# Designing a minibinder against an EexN family lipoprotein from Salmonella enterica

Target sequence: MLNNEKNKHYYTHLFFCIGITGCEDKTSVDWYVNHHNEMISKYTKCLLAKSWDDITCQNARSAINLEADKPDVRNGVIEARRQVMNRAMKGGDL

Starting binder sequence: MEEESFNVEAWDKAFIRFLRKFKKYLKKMKKKGKLSEERAEKYMKRFQSVVDYLVDKGRTPKSAEKYFSDLLKKLQ

A model of the two together, with the target as the first chain:
Amino acid sequence: MLNNEKNKHYYTHLFFCIGITGCEDKTSVDWYVNHHNEMISKYTKCLLAKSWDDITCQNARSAINLEADKPDVRNGVIEARRQVMNRAMKGGDL
Amino acid sequence: MEEESFNVEAWDKAFIRFLRKFKKYLKKMKKKGKLSEERAEKYMKRFQSVVDYLVDKGRTPKSAEKYFSDLLKKLQ
């Protein structure tokens, strides 16, 4: 009887952390190696922002190194570098 | 030989270093009136092609540095 409100809060908390295995860190190296589109998107933002002191940027780049032989990853890196080049042509900082 | 696998960080450093030199060179030539906007875009597209080739064929930062240096020499 008194447990209903506490049970609801525990359920919500447990559902996020225990019910969903590994309350997934969508910025970890392991996550990025399994999510190439998000990996390339993050890498591109990091390359443009030069935010390599950010651990999530380091993780995305590490995942790219692990997956570098795959065609979609190679093409994504090429596209990211083209965006940096286009920014430089428009007078952007490098 | 099974060398170091693809090293994105080393490639990024080499790419950015050469892009800065290339941009600086194009700015100087444009200021001197020796480079139209059309020709500048042509050289940037050529640079993109070299980078794409190196990603496809050359996987070491040292090979990239050689190709970037050769590209800069051809501009002079």

Every structure and outcome here came from computational prediction, and no binding was measured.

## 1. p.Met44Lys

Following p.Met44Lys, predicted affinity for the target stayed about level with that of the parent sequence, the best design so far. Met44, in the binder's second helix, lay against the target's Met85 and Met89. Lysine kept both contacts, probably because its hydrocarbon stem can stand in for methionine, and the binder's Lys23 also reached Met89. The mutation was not kept.

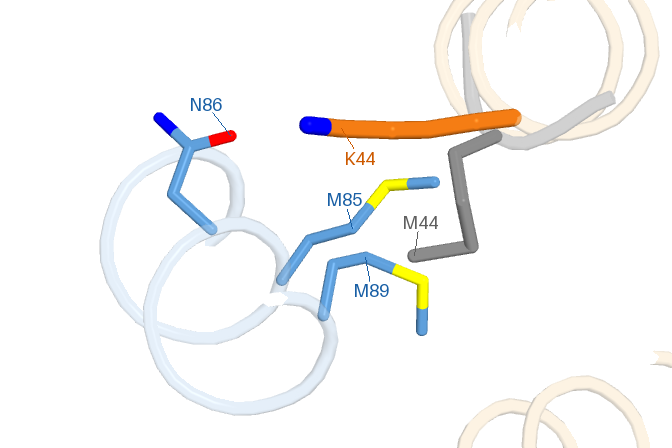
Close-up of p.Met44Lys near target Met85, Asn86 and Met89, with the old side chain in gray, the new one in orange and target residues in blue. These views use one predicted model apiece and draw its polar contacts as dashes; some don't hold up in repeat predictions, and the text doesn't count them.

## 2. p.Val55Phe

With p.Val55Phe, modelled binding improved. Valine, in the second helix, had only grazed the target's Ile78 and Arg81, whereas phenylalanine settled against Arg74, Val77, Ile78 and Arg81. Aliphatic side chains flanked by arginines make a good home for an aromatic ring, which likely filled space that valine could not. This variant became the parent sequence.

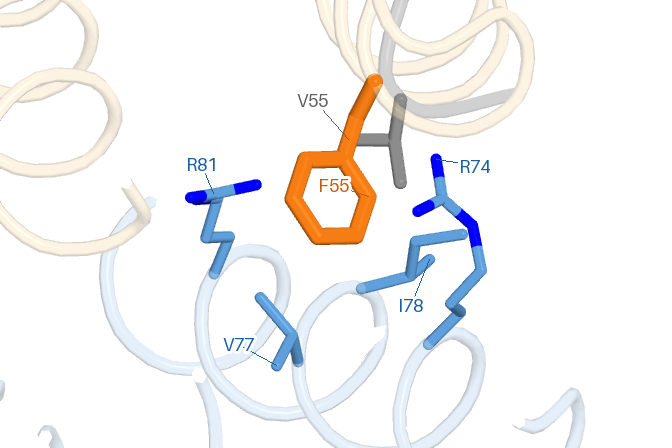
The p.Val55Phe site with target Arg74, Val77, Ile78 and Arg81.

## 3. p.Leu26Ile

Versus the parent sequence, p.Leu26Ile was predicted to bind about equally well. Leu26, in the first helix, had touched the target's Met89. Isoleucine, which branches closer to the backbone, made no lasting contact, while the binder's Lys23 picked up target Gly91. The leucine contact seemed dispensable, but the parent sequence stayed unchanged.

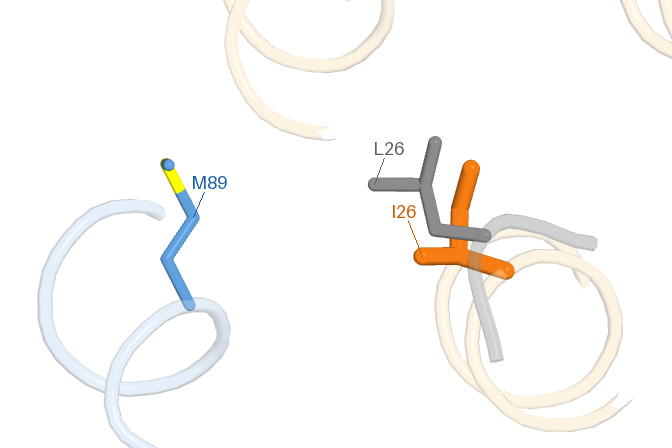
The p.Leu26Ile site with target Met89.

## 4. p.Gly58Asp

Introduced into the binder, p.Gly58Asp lowered the computed affinity. Gly58 sat in a loop with no stable contact to the target. Aspartate formed a salt bridge with target Arg74, but the binder's Leu19 lost Val84 and its Phe55 lost Ile78. An exposed ion pair may have been poor compensation for that packing, or the loop may have needed glycine's flexibility. Gly58 stayed.

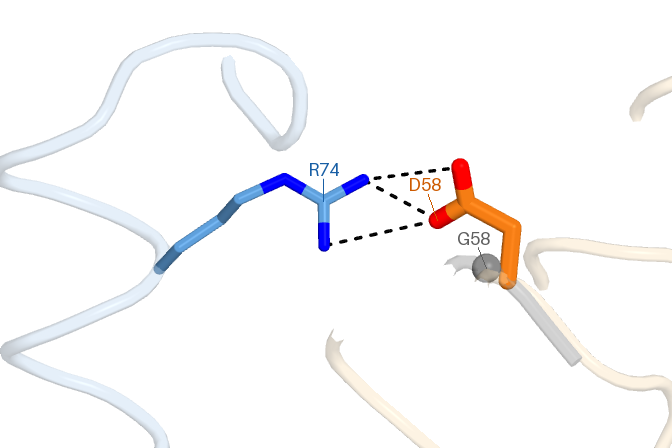
The p.Gly58Asp site with target Arg74.

## 5. p.Asp12Asn

Predicted affinity following p.Asp12Asn fell far below that of the parent sequence. Asp12, in the first helix, had hydrogen-bonded to the target's Tyr43, rested against Tyr43 and Leu47, and formed salt bridges with Arg61 and Arg81. With asparagine, the binder could no longer be placed reliably on the target. The two side chains are nearly the same shape, so the missing negative charge was the likeliest cause. The variant was discarded.

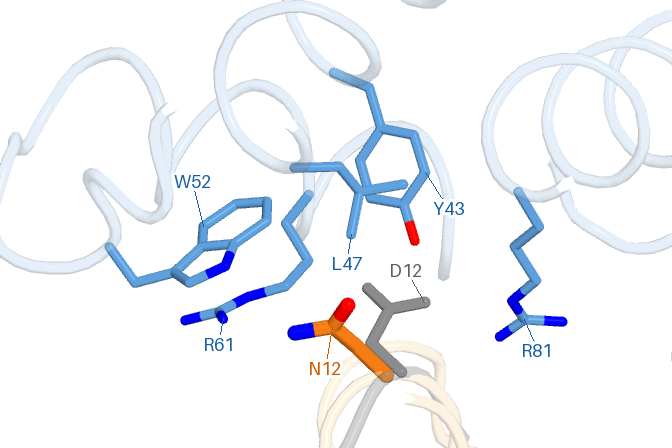
The p.Asp12Asn site with target Tyr43, Leu47, Trp52, Arg61 and Arg81.

## 6. p.Phe55Ile

With p.Phe55Ile, modelled binding suffered. Isoleucine kept target Ile78 and made a backbone hydrogen bond with Arg74, but gave up the ring's packing against Arg74, Val77 and Arg81. Elsewhere, the binder's Phe22 gained Met89, while its Leu19 lost Val84, Asp52 lost Ile78 and Asp56 lost its salt bridge to Arg74. A shorter, branched side chain apparently could not span the patch, and Phe55 remained.

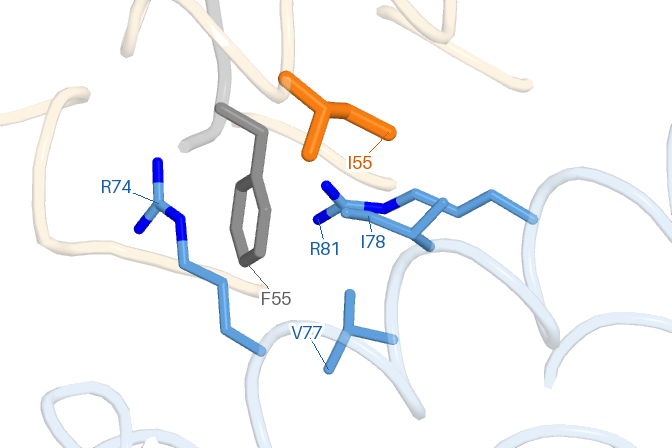
The p.Phe55Ile site with target Arg74, Val77, Ile78 and Arg81.

## 7. p.Asp12Leu

Against the parent sequence, p.Asp12Leu was predicted to bind far worse. As with asparagine, no trustworthy arrangement of the complex emerged. Leucine might suit the target's Leu47, but it can neither hydrogen-bond to Tyr43 nor pair with the arginines. Polar and nonpolar neutral replacements had now both been costly, strengthening the case for a carboxylate, and Asp12 was retained.

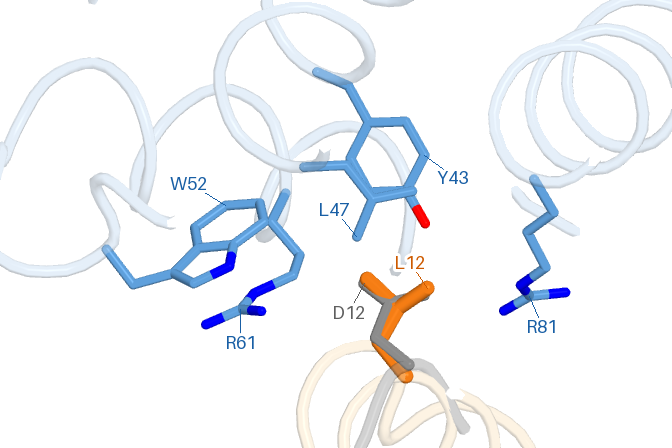
The p.Asp12Leu variant laid onto the earlier design's pose, with target Tyr43, Leu47, Trp52, Arg61 and Arg81.

## 8. p.Trp11Tyr

The mutation p.Trp11Tyr left the binder with weaker expected affinity. Trp11, in the first helix, had lain against the target's Arg81, which tyrosine only brushed. Tryptophan's broad, electron-rich ring system is a good partner for arginine, and the smaller ring probably covered too little of it. The parent sequence kept its tryptophan.

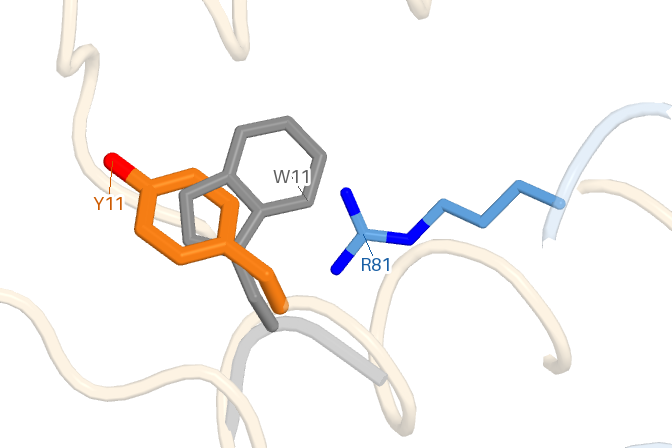
The p.Trp11Tyr site with target Arg81.

## 9. p.Phe6Glu

Following p.Phe6Glu, predicted affinity decreased relative to the parent sequence. Phe6, in the loop before the first helix, had rested on the target's Ala68. Glutamate lost that contact and barely reached Asn65. Alanine offers a charged group nothing to pair with, so the cost may have come from losing a small nonpolar contact. The mutation was dropped.

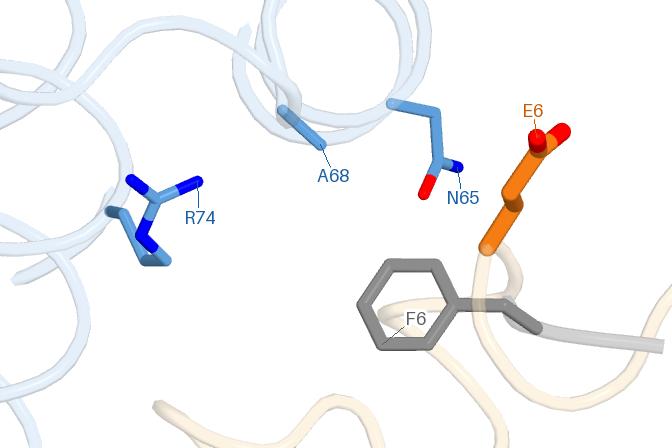
The p.Phe6Glu site with target Asn65, Ala68 and Arg74.

## 10. p.Asp52Glu

For p.Asp52Glu, computed binding declined. In the second helix, both aspartate and glutamate touched the target's Ile78 and formed a salt bridge with Arg82, so the contacts did not explain the difference. The longer side chain may have paid more to hold the same ion pair in place. Asp52 stayed.

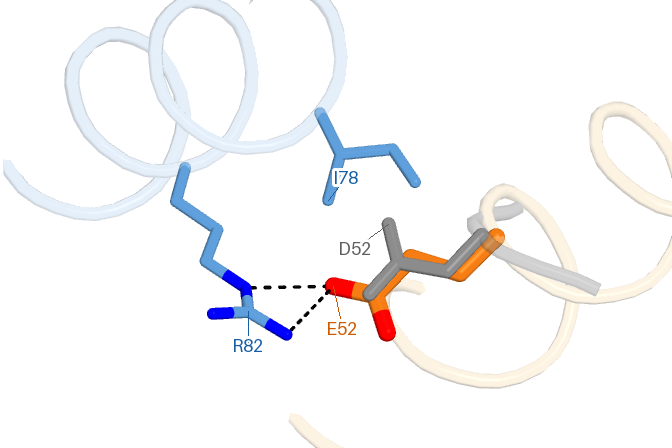
The p.Asp52Glu site with target Ile78 and Arg82.

## 11. p.Arg20Lys

Compared with the parent sequence, p.Arg20Lys bound about as well in the prediction. Arg20, in the first helix, had leaned on the target's Leu94 and hydrogen-bonded to its backbone, but also sat near the like-charged Lys50. Lysine kept only the packing against Leu94. Losing a hydrogen bond and easing a repulsion may have cancelled out, and the mutation was not adopted.

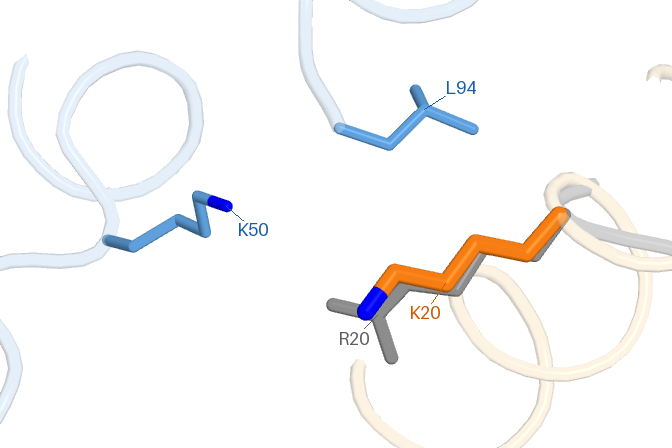
The p.Arg20Lys site with target Lys50 and Leu94.

## 12. p.Val8Ile

Placed in the binder, p.Val8Ile roughly conserved the modelled affinity. Val8, at the start of the first helix, nestled among the target's Tyr43, Arg61, Ile64 and Asn65, with a backbone hydrogen bond to Asn65. Isoleucine preserved all of this and reached Val77, while the binder's Phe6 gained Asn65 and its Leu19 lost Val84. The site seemed to accept an extra carbon without rewarding it, so valine remained.

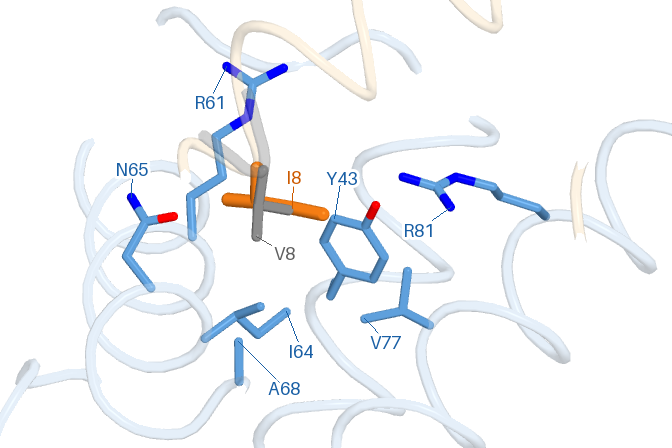
The p.Val8Ile site with target Tyr43, Arg61, Ile64, Asn65, Ala68, Val77 and Arg81.

## 13. p.Leu19Asp

Expected affinity following p.Leu19Asp dropped below that of the parent sequence. Leu19, in the first helix, had fitted against the target's Val84, Met85, Ala88 and Leu94, whereas aspartate only skimmed Val84 and Met85. The binder's Arg20 also let go of Leu94, and its Lys23 lost a hydrogen bond to the Gly92 backbone while gaining Met85. A charge on this greasy surface probably loosened the hold on the target's tail. Leu19 was kept.

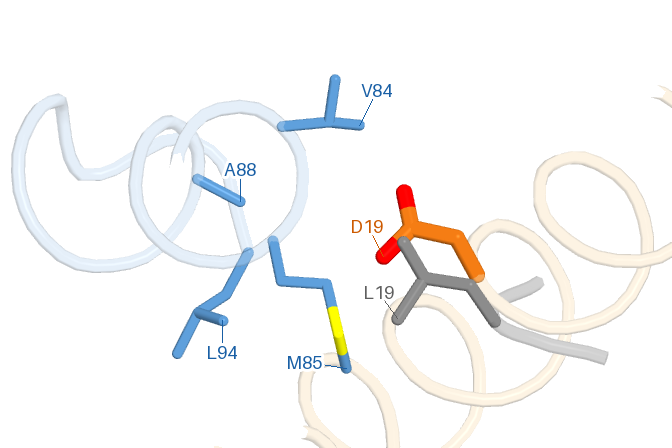
The p.Leu19Asp site with target Val84, Met85, Ala88 and Leu94.

## 14. p.Asn7Thr

With p.Asn7Thr, predicted binding improved. Both residues made only glancing contact with the target's Asn65, so the contacts offered no explanation. Position 7 lies in the loop immediately before the binder's first helix, where threonine might have helped set the local backbone shape. The variant, which also carried p.Val55Phe, became the parent sequence.

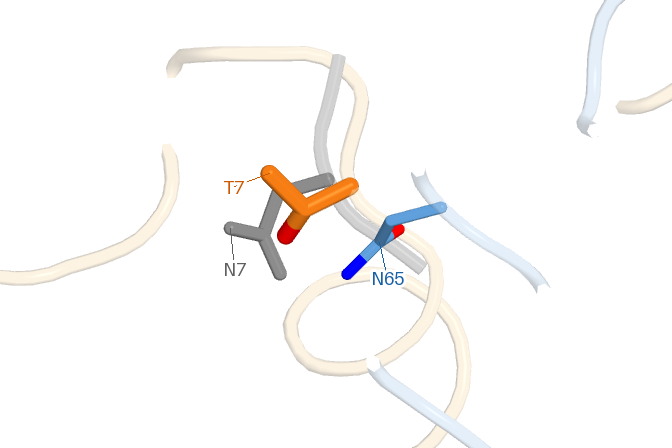
The p.Asn7Thr site with target Asn65.

## 15. p.Phe55Leu

Versus the new parent sequence, p.Phe55Leu was computed to bind worse. Leucine held on to the target's Ile78 and Arg81 but not Arg74 or Val77. The binder's Phe22 gained Met89, while its Asp12 lost the salt bridge to Arg61 and its Phe15 lost Met85. Valine, isoleucine and leucine had all fallen short of phenylalanine, suggesting that the ring's size and flat shape mattered beyond hydrophobicity alone. Phe55 stayed.

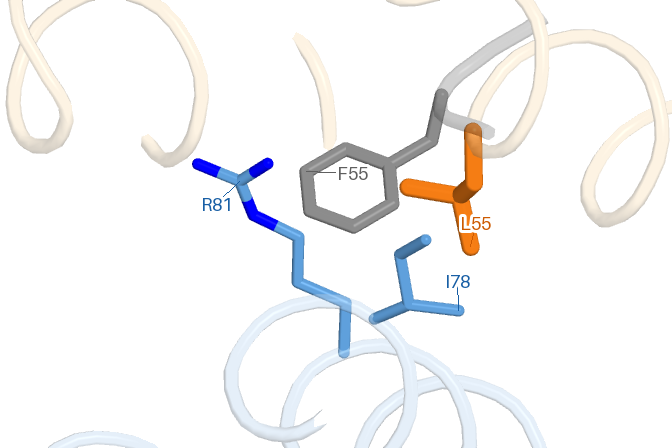
The p.Phe55Leu site with target Ile78 and Arg81, the old binder laid onto the new pose.

## 16. p.Phe6Tyr

Introducing p.Phe6Tyr compromised the predicted affinity. In this parent sequence, Phe6 touched the target's Ala68 only lightly, and tyrosine found no steady partner at all. Like glutamate, it added polarity at this loop position, though so faint a contact was at best a partial explanation. The mutation was set aside.

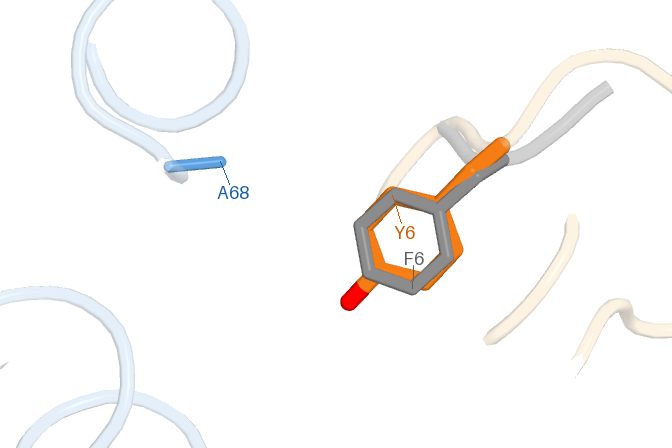
The p.Phe6Tyr site with target Ala68.

## 17. p.Phe15Asp

Following p.Phe15Asp, modelled affinity fell steeply from that of the parent sequence. Phe15, in the first helix, had pressed against the target's Arg81, Val84 and Met85, and with aspartate there the complex could not be predicted with confidence. A nearby arginine was evidently not enough to make an acid welcome. Removing the ring probably took away central packing and may also have destabilized the binder's fold. Phe15 was retained.

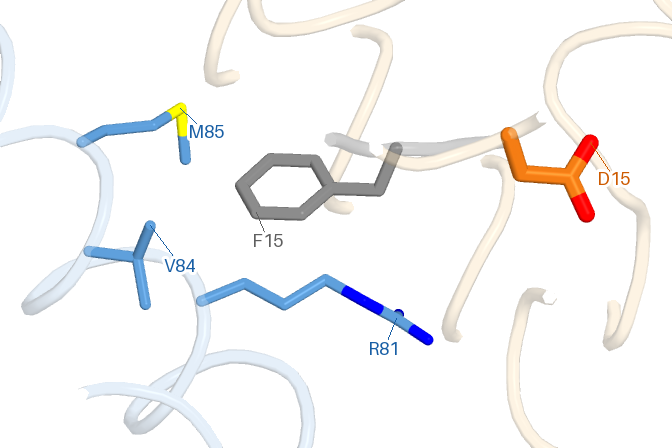
The p.Phe15Asp variant laid onto the earlier design's pose, with target Arg81, Val84 and Met85.

## 18. p.Val51Ala

With p.Val51Ala, computed binding got better. Val51, in the second helix, had just grazed the target's Arg81, and alanine made no persistent contact. The binder's Asp12 also lost its salt bridge to Arg61, and its Phe15 lost Val84 and Met85, so the contacts did not account for the gain. Alanine's greater helix propensity, or extra room for neighboring side chains, may have contributed. The mutation was carried forward.

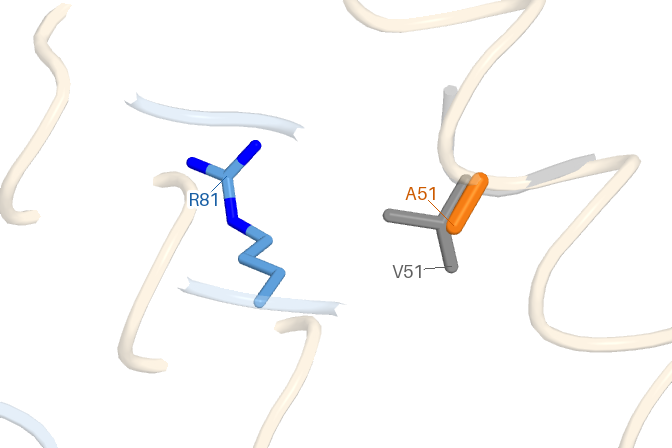
The p.Val51Ala site with target Arg81.

## What this target wants from a binder

The best design overall was p.Asn7Thr/p.Val51Ala/p.Val55Phe. It was predicted to bind far better than the starting design, with a confidently modelled interface.

Final binder sequence: MEEESFTVEAWDKAFIRFLRKFKKYLKKMKKKGKLSEERAEKYMKRFQSVADYLFDKGRTPKSAEKYFSDLLKKLQ

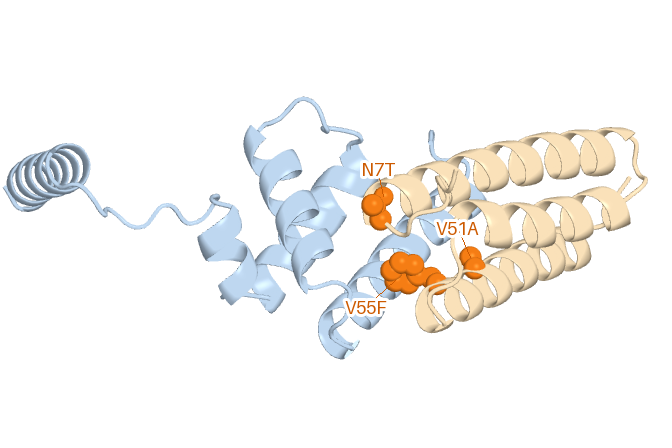
The whole final complex, with the target in pale blue, the binder in pale orange and the side chains that differ from the start as orange spheres.

The predictions favored a binder organized around the target's Arg81. In the final design, the binder's Asp12 paired with that arginine and hydrogen-bonded to target Tyr43, while binder Trp11, Phe15 and Phe55 packed against it. Aspartate at position 12 and phenylalanine at 15 looked the hardest to give up. Position 11 preferred tryptophan to tyrosine, and position 55 preferred an aromatic ring broad enough to extend across target Arg74, Val77 and Ile78.

Around that center, the predictions favored nonpolar residues: valine or isoleucine at binder position 8 beside target Tyr43 and Ile64, leucine at 19 on the target's Val84, Met85, Ala88 and Leu94 patch, and phenylalanine at 6. The shorter acid did better at binder position 52, opposite target Arg82. Threonine at 7 and alanine at 51 helped for reasons that remained unclear, while positions 20, 26 and 44 tolerated the substitutions tried.

The changes to avoid, by these predictions, were neutralizing the binder's Asp12, shrinking its aromatic contacts with Arg81, and putting acids in place of its Phe6, Phe15, Leu19 or Gly58, even where a new salt bridge was on offer.